Student: What is the target, and where does the binder sit?

Tutor: It is an acylphosphatase from the PVC group of bacteria, possibly just one domain. The binder, a nanobody, is modelled against a mostly helical surface and its adjoining loops. Structures and outcomes are all computed, so every statement about binding rests on a prediction.

Student: I'll number both chains sequentially, without antibody numbering.

The target: MPLVRRRYFFSGHVQGVGFRATCRHLAGGYQVLGHVRNLSDGRVELLAEGSSAEIDRLIEAIKSEMGHYIRETTVHDEPCGEPALTSFAIRL

The starting nanobody, our first reference: QVQLQESGGGLVQAGGSLRLSCAASGRSISEFIMGWYRQAPGKERELVATILRDGSTNYADSVRGRFTIARDNAKNTVYLQMNSLNPEDTAVYYCNAFKFDFLSGRDEDYWGQGTQVTVSS

In silico complex, binder last:
Amino acid sequence: MPLVRRRYFFSGHVQGVGFRATCRHLAGGYQVLGHVRNLSDGRVELLAEGSSAEIDRLIEAIKSEMGHYIRETTVHDEPCGEPALTSFAIRL
Amino acid sequence: QVQLQESGGGLVQAGGSLRLSCAASGRSISEFIMGWYRQAPGKERELVATILRDGSTNYADSVRGRFTIARDNAKNTVYLQMNSLNPEDTAVYYCNAFKFDFLSGRDEDYWGQGTQVTVSS
């Protein structure tokens, strides 16, 4: 399966509720690389690289666990590989 | 505080089955994302299965279709049913409970001591 890179933005009451920690914990269960970070506008950014099926499973797990905090999710496709990713981490 | 105690490991022939148990004390497992991890000699610990608070499950690709995670809130215990075992499943298996503690702003991340599973050919 080809790798894709997607950038998700979550809005709502997504900061200060353990969203990033939960995303990092769940990401360890999928073959997905990337990061999660708080944005200054109050959103959370999640960058994910992996097969589309693995990314979808991760996003579904996040929404199952934290969906009551999320008002809106947007997503953008990006080219893979630049910069290269080696883990899934919380970024500042 | 949560204490997690795994049991049910042992020696089993390839093709066989085992059921692991993770008994929790101190707090209800319903509060946590529960998971099973394993670590083979010389390898990093890897996720095997998770069960979310809403009951949704996920599995590592290497065990999908062979292993089943289940939760019994009344017994405060999480299980891992392992079928069609092969030698590559040989590892120490660890139970994990994860929750973000809203009041303290910190992760709660509890681990058991592990139970050995050895699969012989």

What happens with binder Phe98 to Arg, in CDR3?

Tutor: Phe98 packs against target Ala21, Thr22 and His25. With Arg, the modelled interaction gets much weaker, and no reliable pose emerges. A flexible, charged side chain probably suits this patch poorly.

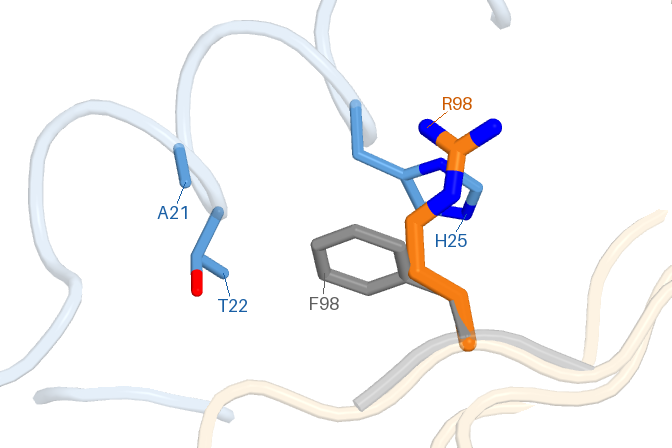
Phe98 to Arg, overlaid on the reference pose by target Ala21, Thr22 and His25, with the old side chain gray, the new orange and the target blue. In every panel, a dashed line is a polar contact in that particular model; the text counts only contacts that most of the models share.

Student: And Phe98 to Trp?

Tutor: This replaces the same ring on target Ala21, Thr22 and His25. The modelled interaction gets much stronger, making this candidate the reference. Trp keeps all three partners, and its larger ring likely covers them more fully.

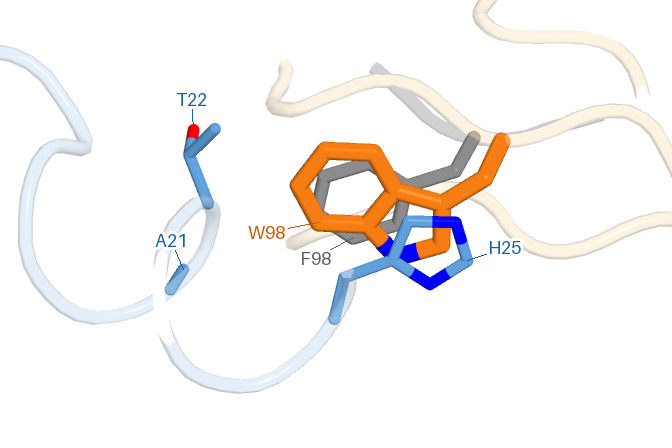
Phe98 to Trp, with target Ala21, Thr22 and His25.

Student: What about Arg53 to Lys and Asp54 to Glu in CDR2, together with Trp98 to Gln?

Tutor: Arg53 forms a salt bridge and a backbone hydrogen bond with target Glu65, Asp54 grazes target Ser64, and Trp98 covers its patch. The modelled interaction weakens sharply, leaving no dependable pose. Losing the ring is a plausible cause, but the three mutations can't be separated.

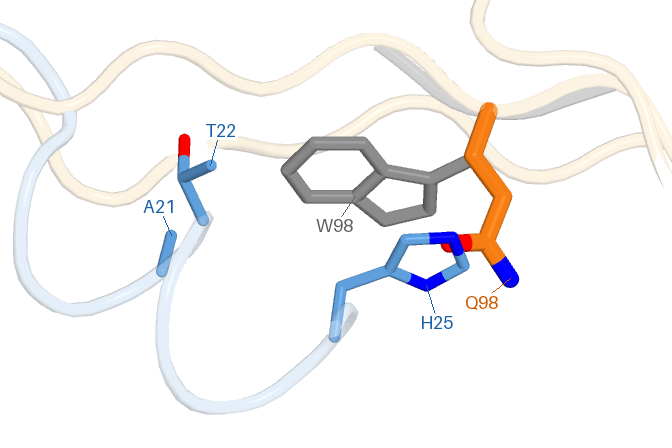
Trp98 to Gln, overlaid on the reference pose by target Ala21, Thr22 and His25.

Student: How does Ile33 to Asn fare, in CDR1?

Tutor: Ile33 rests on target His25 and Glu65. The modelled interaction becomes far weaker, and the binder's placement turns uncertain. A polar amide presumably can't replace that hydrocarbon packing.

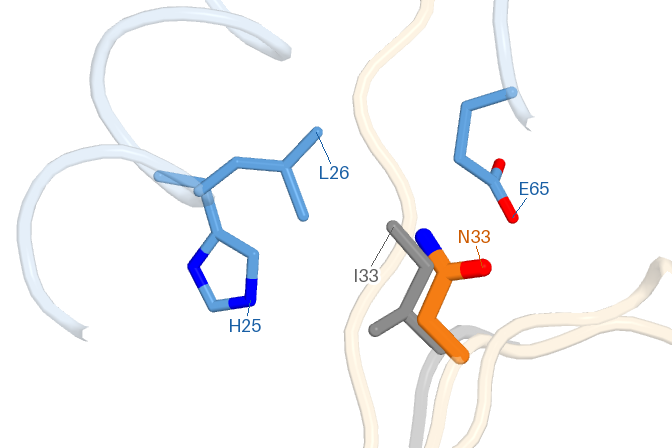
Ile33 to Asn, overlaid on the reference pose by target His25, Leu26 and Glu65.

Student: And Ile33 to Val?

Tutor: That trims one carbon from the side chain touching target His25 and Glu65. Again the modelled interaction is much weaker. Val keeps Glu65 but loses His25, suggesting that reach matters here as well as hydrophobicity.

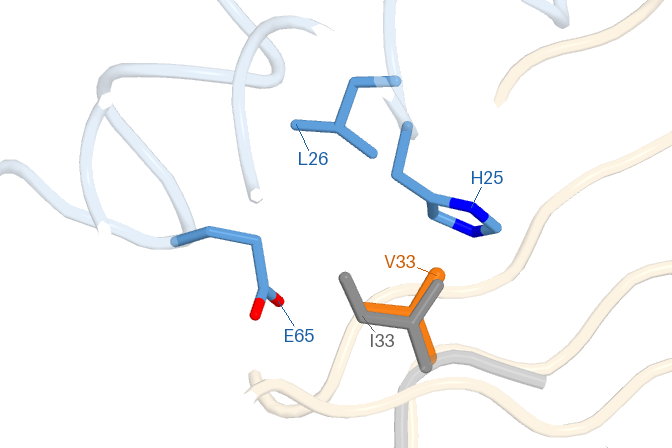
Ile33 to Val, with target His25, Leu26 and Glu65.

Student: What does Asn58 to Asp do, in CDR2?

Tutor: Asn58 packs against target Tyr30 and hydrogen-bonds to it. Asp makes the modelled interaction much weaker, with no trustworthy pose. The shapes are similar, so the added charge or the lost hydrogen-bond donor may be responsible.

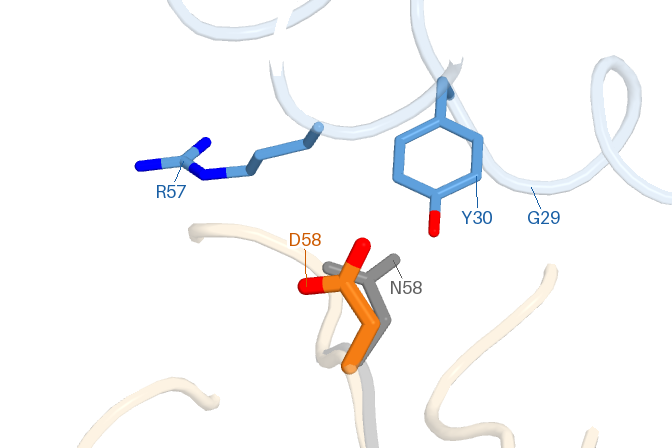
Asn58 to Asp, overlaid on the reference pose by target Gly29, Tyr30 and Arg57.

Student: Suppose we combine Asp54 to Ser, Ser56 to Arg and Asp107 to Ala?

Tutor: Asp54 and Ser56 only brush target Ser64, while Asp107 skims target Arg24. The modelled interaction gets stronger, and this candidate becomes the reference. Ser54 hydrogen-bonds to Ser64, Arg56 packs on target Glu60 and Ala61 with a salt bridge to Glu60, and Ala107 has no stable contact. Binder Asn58 loses its hydrogen bond to Tyr30, and binder Asp61 its salt bridge to target Arg57. A more positive binder may suit the nearby glutamates, though no single mutation can take the credit.

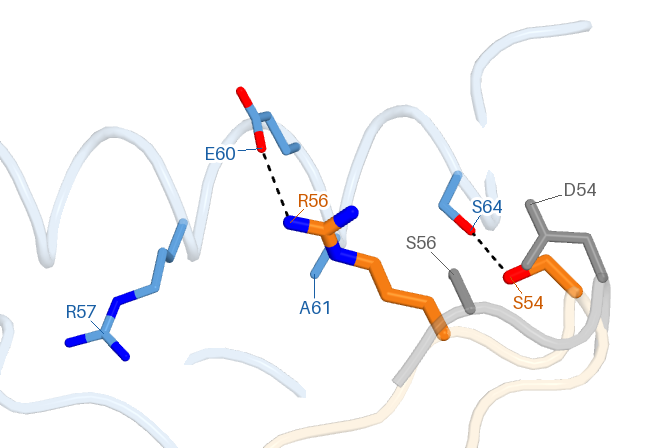
Ser56 to Arg and Asp54 to Ser, with target Arg57, Glu60, Ala61 and Ser64.

Student: What about Asp109 to Leu, in CDR3?

Tutor: Asp109 has no lasting contact with the target. The modelled interaction gets weaker. Leu makes none either, so the contacts don't explain this result.

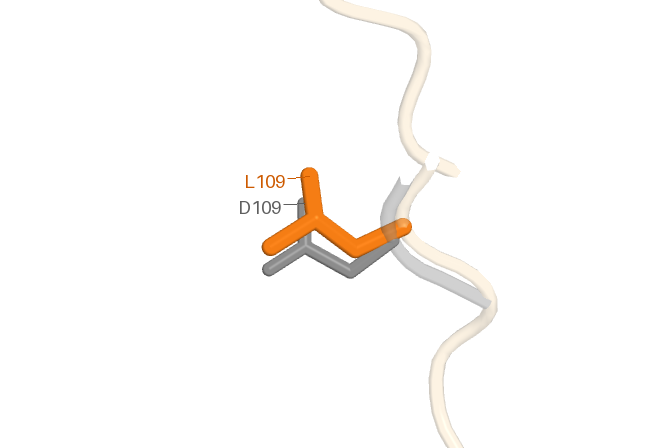
Asp109 to Leu, with no target residue close enough to draw.

Student: And Arg53 to Phe?

Tutor: Arg53 holds target Glu65 through its charge and a backbone hydrogen bond. The result is a far weaker modelled interaction and no convincing pose. Phe cannot form the salt bridge, and its rigid ring may fit badly.

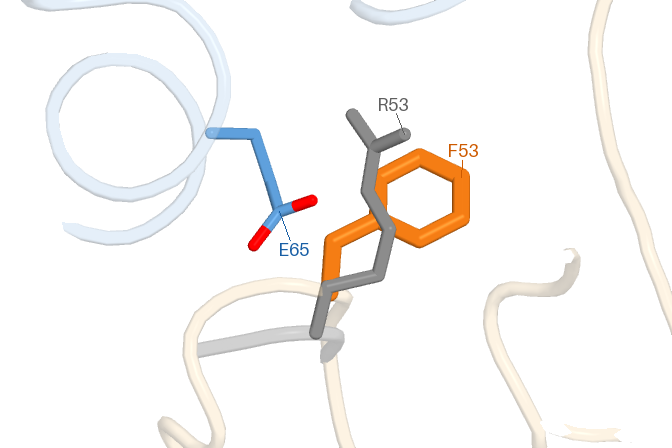
Arg53 to Phe, with target Glu65.

Student: How about Leu52 to Val, Ser54 to Arg and Phe100 to Lys together?

Tutor: Leu52 packs against target Leu26, Ala61 and Glu65, Ser54 hydrogen-bonds to target Ser64, and Phe100 lies on target Val17, Gly18 and Ala21. The modelled interaction weakens greatly, without a settled pose. Both hydrophobic contacts are probably disturbed, but the blame can't be apportioned.

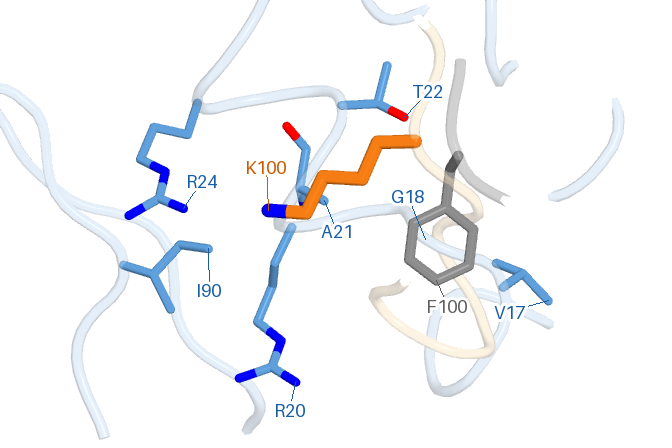
Phe100 to Lys, overlaid on the reference pose by target Val17, Gly18, Arg20, Ala21, Thr22, Arg24 and Ile90.

Student: What happens with Arg53 to Ile?

Tutor: This again replaces the charged partner of target Glu65. The modelled interaction gets weaker, though less so than with Phe. The backbone hydrogen bond survives, and binder Ser54 gains packing on target Ser64 and hydrogen bonds to Glu65. However, the salt bridges from binder positions 53 and 56 both disappear, which likely outweighs those gains.

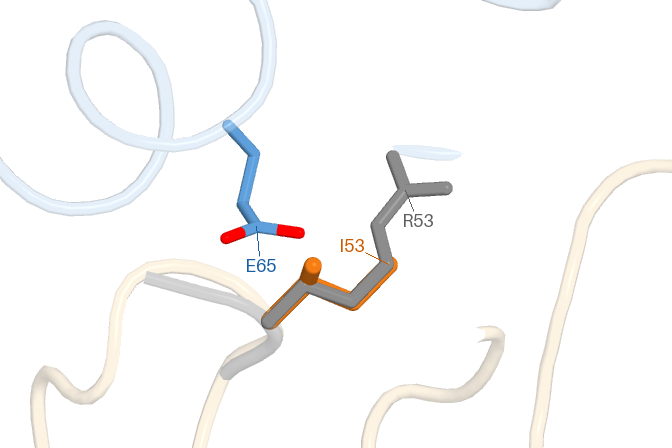
Arg53 to Ile, with target Glu65.

Student: And Leu52 to Val alone?

Tutor: Leu52 sits against target Leu26, Ala61 and Glu65. This mutation by itself leaves the modelled interaction much weaker. Val only grazes target Leu26, Ser64 and Glu65, although binder Arg56 gains packing on Ser64. Val seems too short to fill the space.

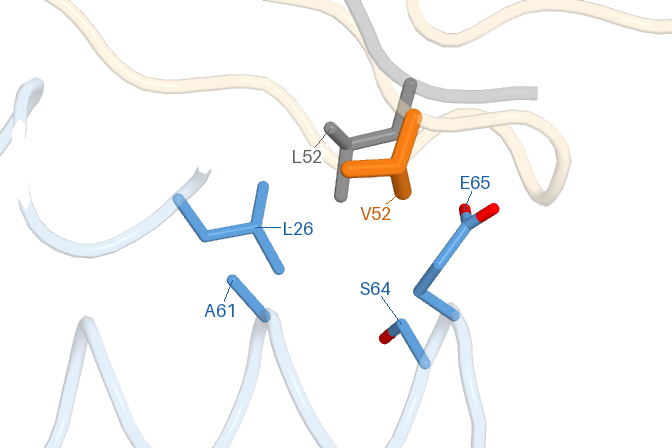
Leu52 to Val, with target Leu26, Ala61, Ser64 and Glu65.

Student: What about Phe100 to Leu, in CDR3?

Tutor: Phe100 covers target Val17, Gly18 and Ala21. With Leu the modelled interaction is far weaker, and the pose becomes unreliable. Hydrophobicity alone appears insufficient, perhaps because a flat ring lies better over the exposed backbone at glycine.

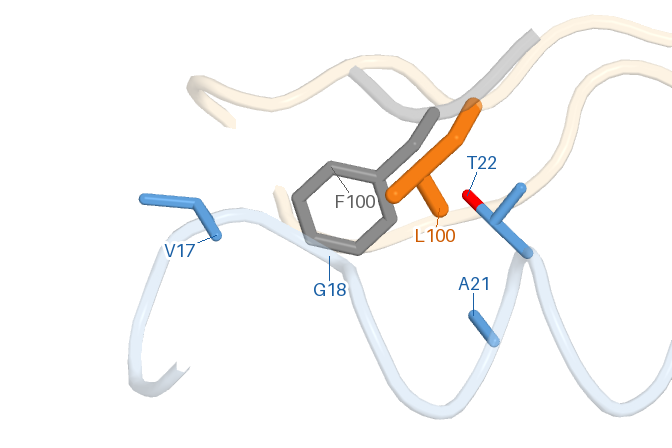
Phe100 to Leu, overlaid on the reference pose by target Val17, Gly18, Ala21 and Thr22.

Student: And Phe102 to Leu?

Tutor: Phe102 touches only target Val17. The modelled interaction gets stronger, so this candidate is now the reference. Leu keeps that contact and may fit more comfortably, but the contacts alone don't account for the gain.

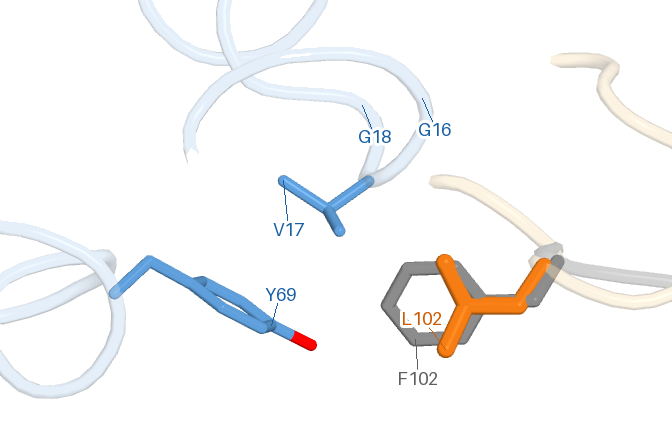
Phe102 to Leu, with target Gly16, Val17, Gly18 and Tyr69.

Student: How does Leu52 to Phe do?

Tutor: Leu52 still nestles among target Leu26, Ala61 and Glu65. Enlarging it makes the modelled interaction weaker. Phe keeps the same partners, so shape is the likely issue: Val seems too small and Phe too bulky.

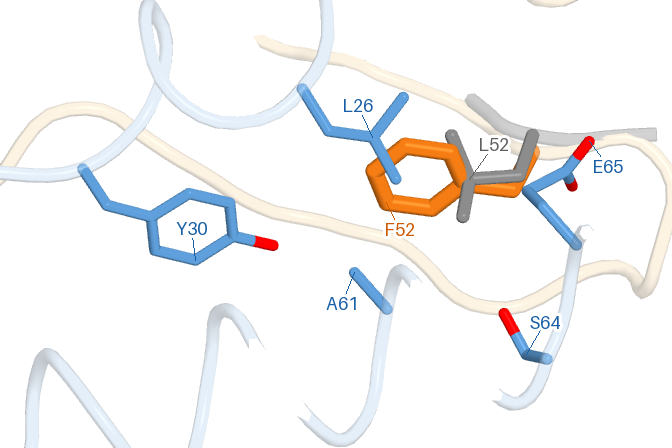
Leu52 to Phe, with target Leu26, Tyr30, Ala61, Ser64 and Glu65.

Student: What about Ser54 to Gly, Asn58 to Pro and Phe100 to Ser?

Tutor: Ser54 hydrogen-bonds to target Ser64. Asn58 now packs on target Tyr30 and hydrogen-bonds to target Arg57 and the Gly29 backbone, while Phe100 covers target Val17, Gly18 and Ala21. The modelled interaction gets much weaker, with no credible pose. Losing the ring might suffice, given the result with Leu100, but these mutations aren't isolated.

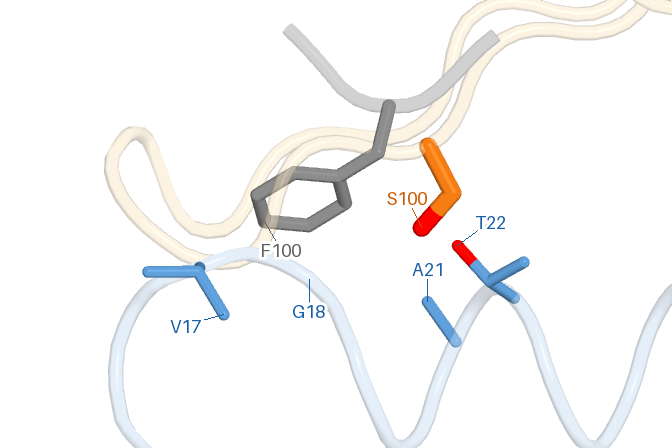
Phe100 to Ser, overlaid on the reference pose by target Val17, Gly18, Ala21 and Thr22.

Student: Which design comes out best?

Tutor: The one carrying Asp54 to Ser, Ser56 to Arg, Phe98 to Trp, Phe102 to Leu and Asp107 to Ala. Its modelled interaction is much stronger than the starting nanobody's, and its interface is confidently predicted.

Its sequence: QVQLQESGGGLVQAGGSLRLSCAASGRSISEFIMGWYRQAPGKERELVATILRSGRTNYADSVRGRFTIARDNAKNTVYLQMNSLNPEDTAVYYCNAWKFDLLSGRAEDYWGQGTQVTVSS

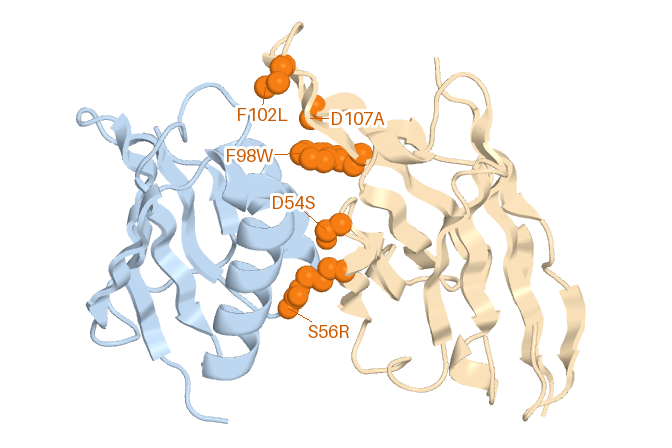
The final complex, with the target pale blue, the binder pale orange and side chains that differ from the start as orange spheres.

Student: So what does this target want from a binder?

Tutor: The predictions favor two aromatic residues in CDR3: Trp98 on target Ala21, Thr22 and His25, and Phe100 on target Val17, Gly18 and Ala21. They also favor well-fitted aliphatic side chains: Ile33 reaching target His25, Leu52 against target Leu26 and Ala61, and Leu102 on Val17.

On the polar side, they favor Arg53 paired with target Glu65 and a neutral Asn58 beside target Tyr30. Ser54 at target Ser64 and Arg56 at target Glu60 are supported only as a set with Ala107.

They argue against removing the ring at binder position 98 or 100, shortening Ile33 or making it polar, resizing Leu52, making position 53 hydrophobic, and placing an acid at 58. Even Asp109, which has no steady target contact, fares better than Leu in its place.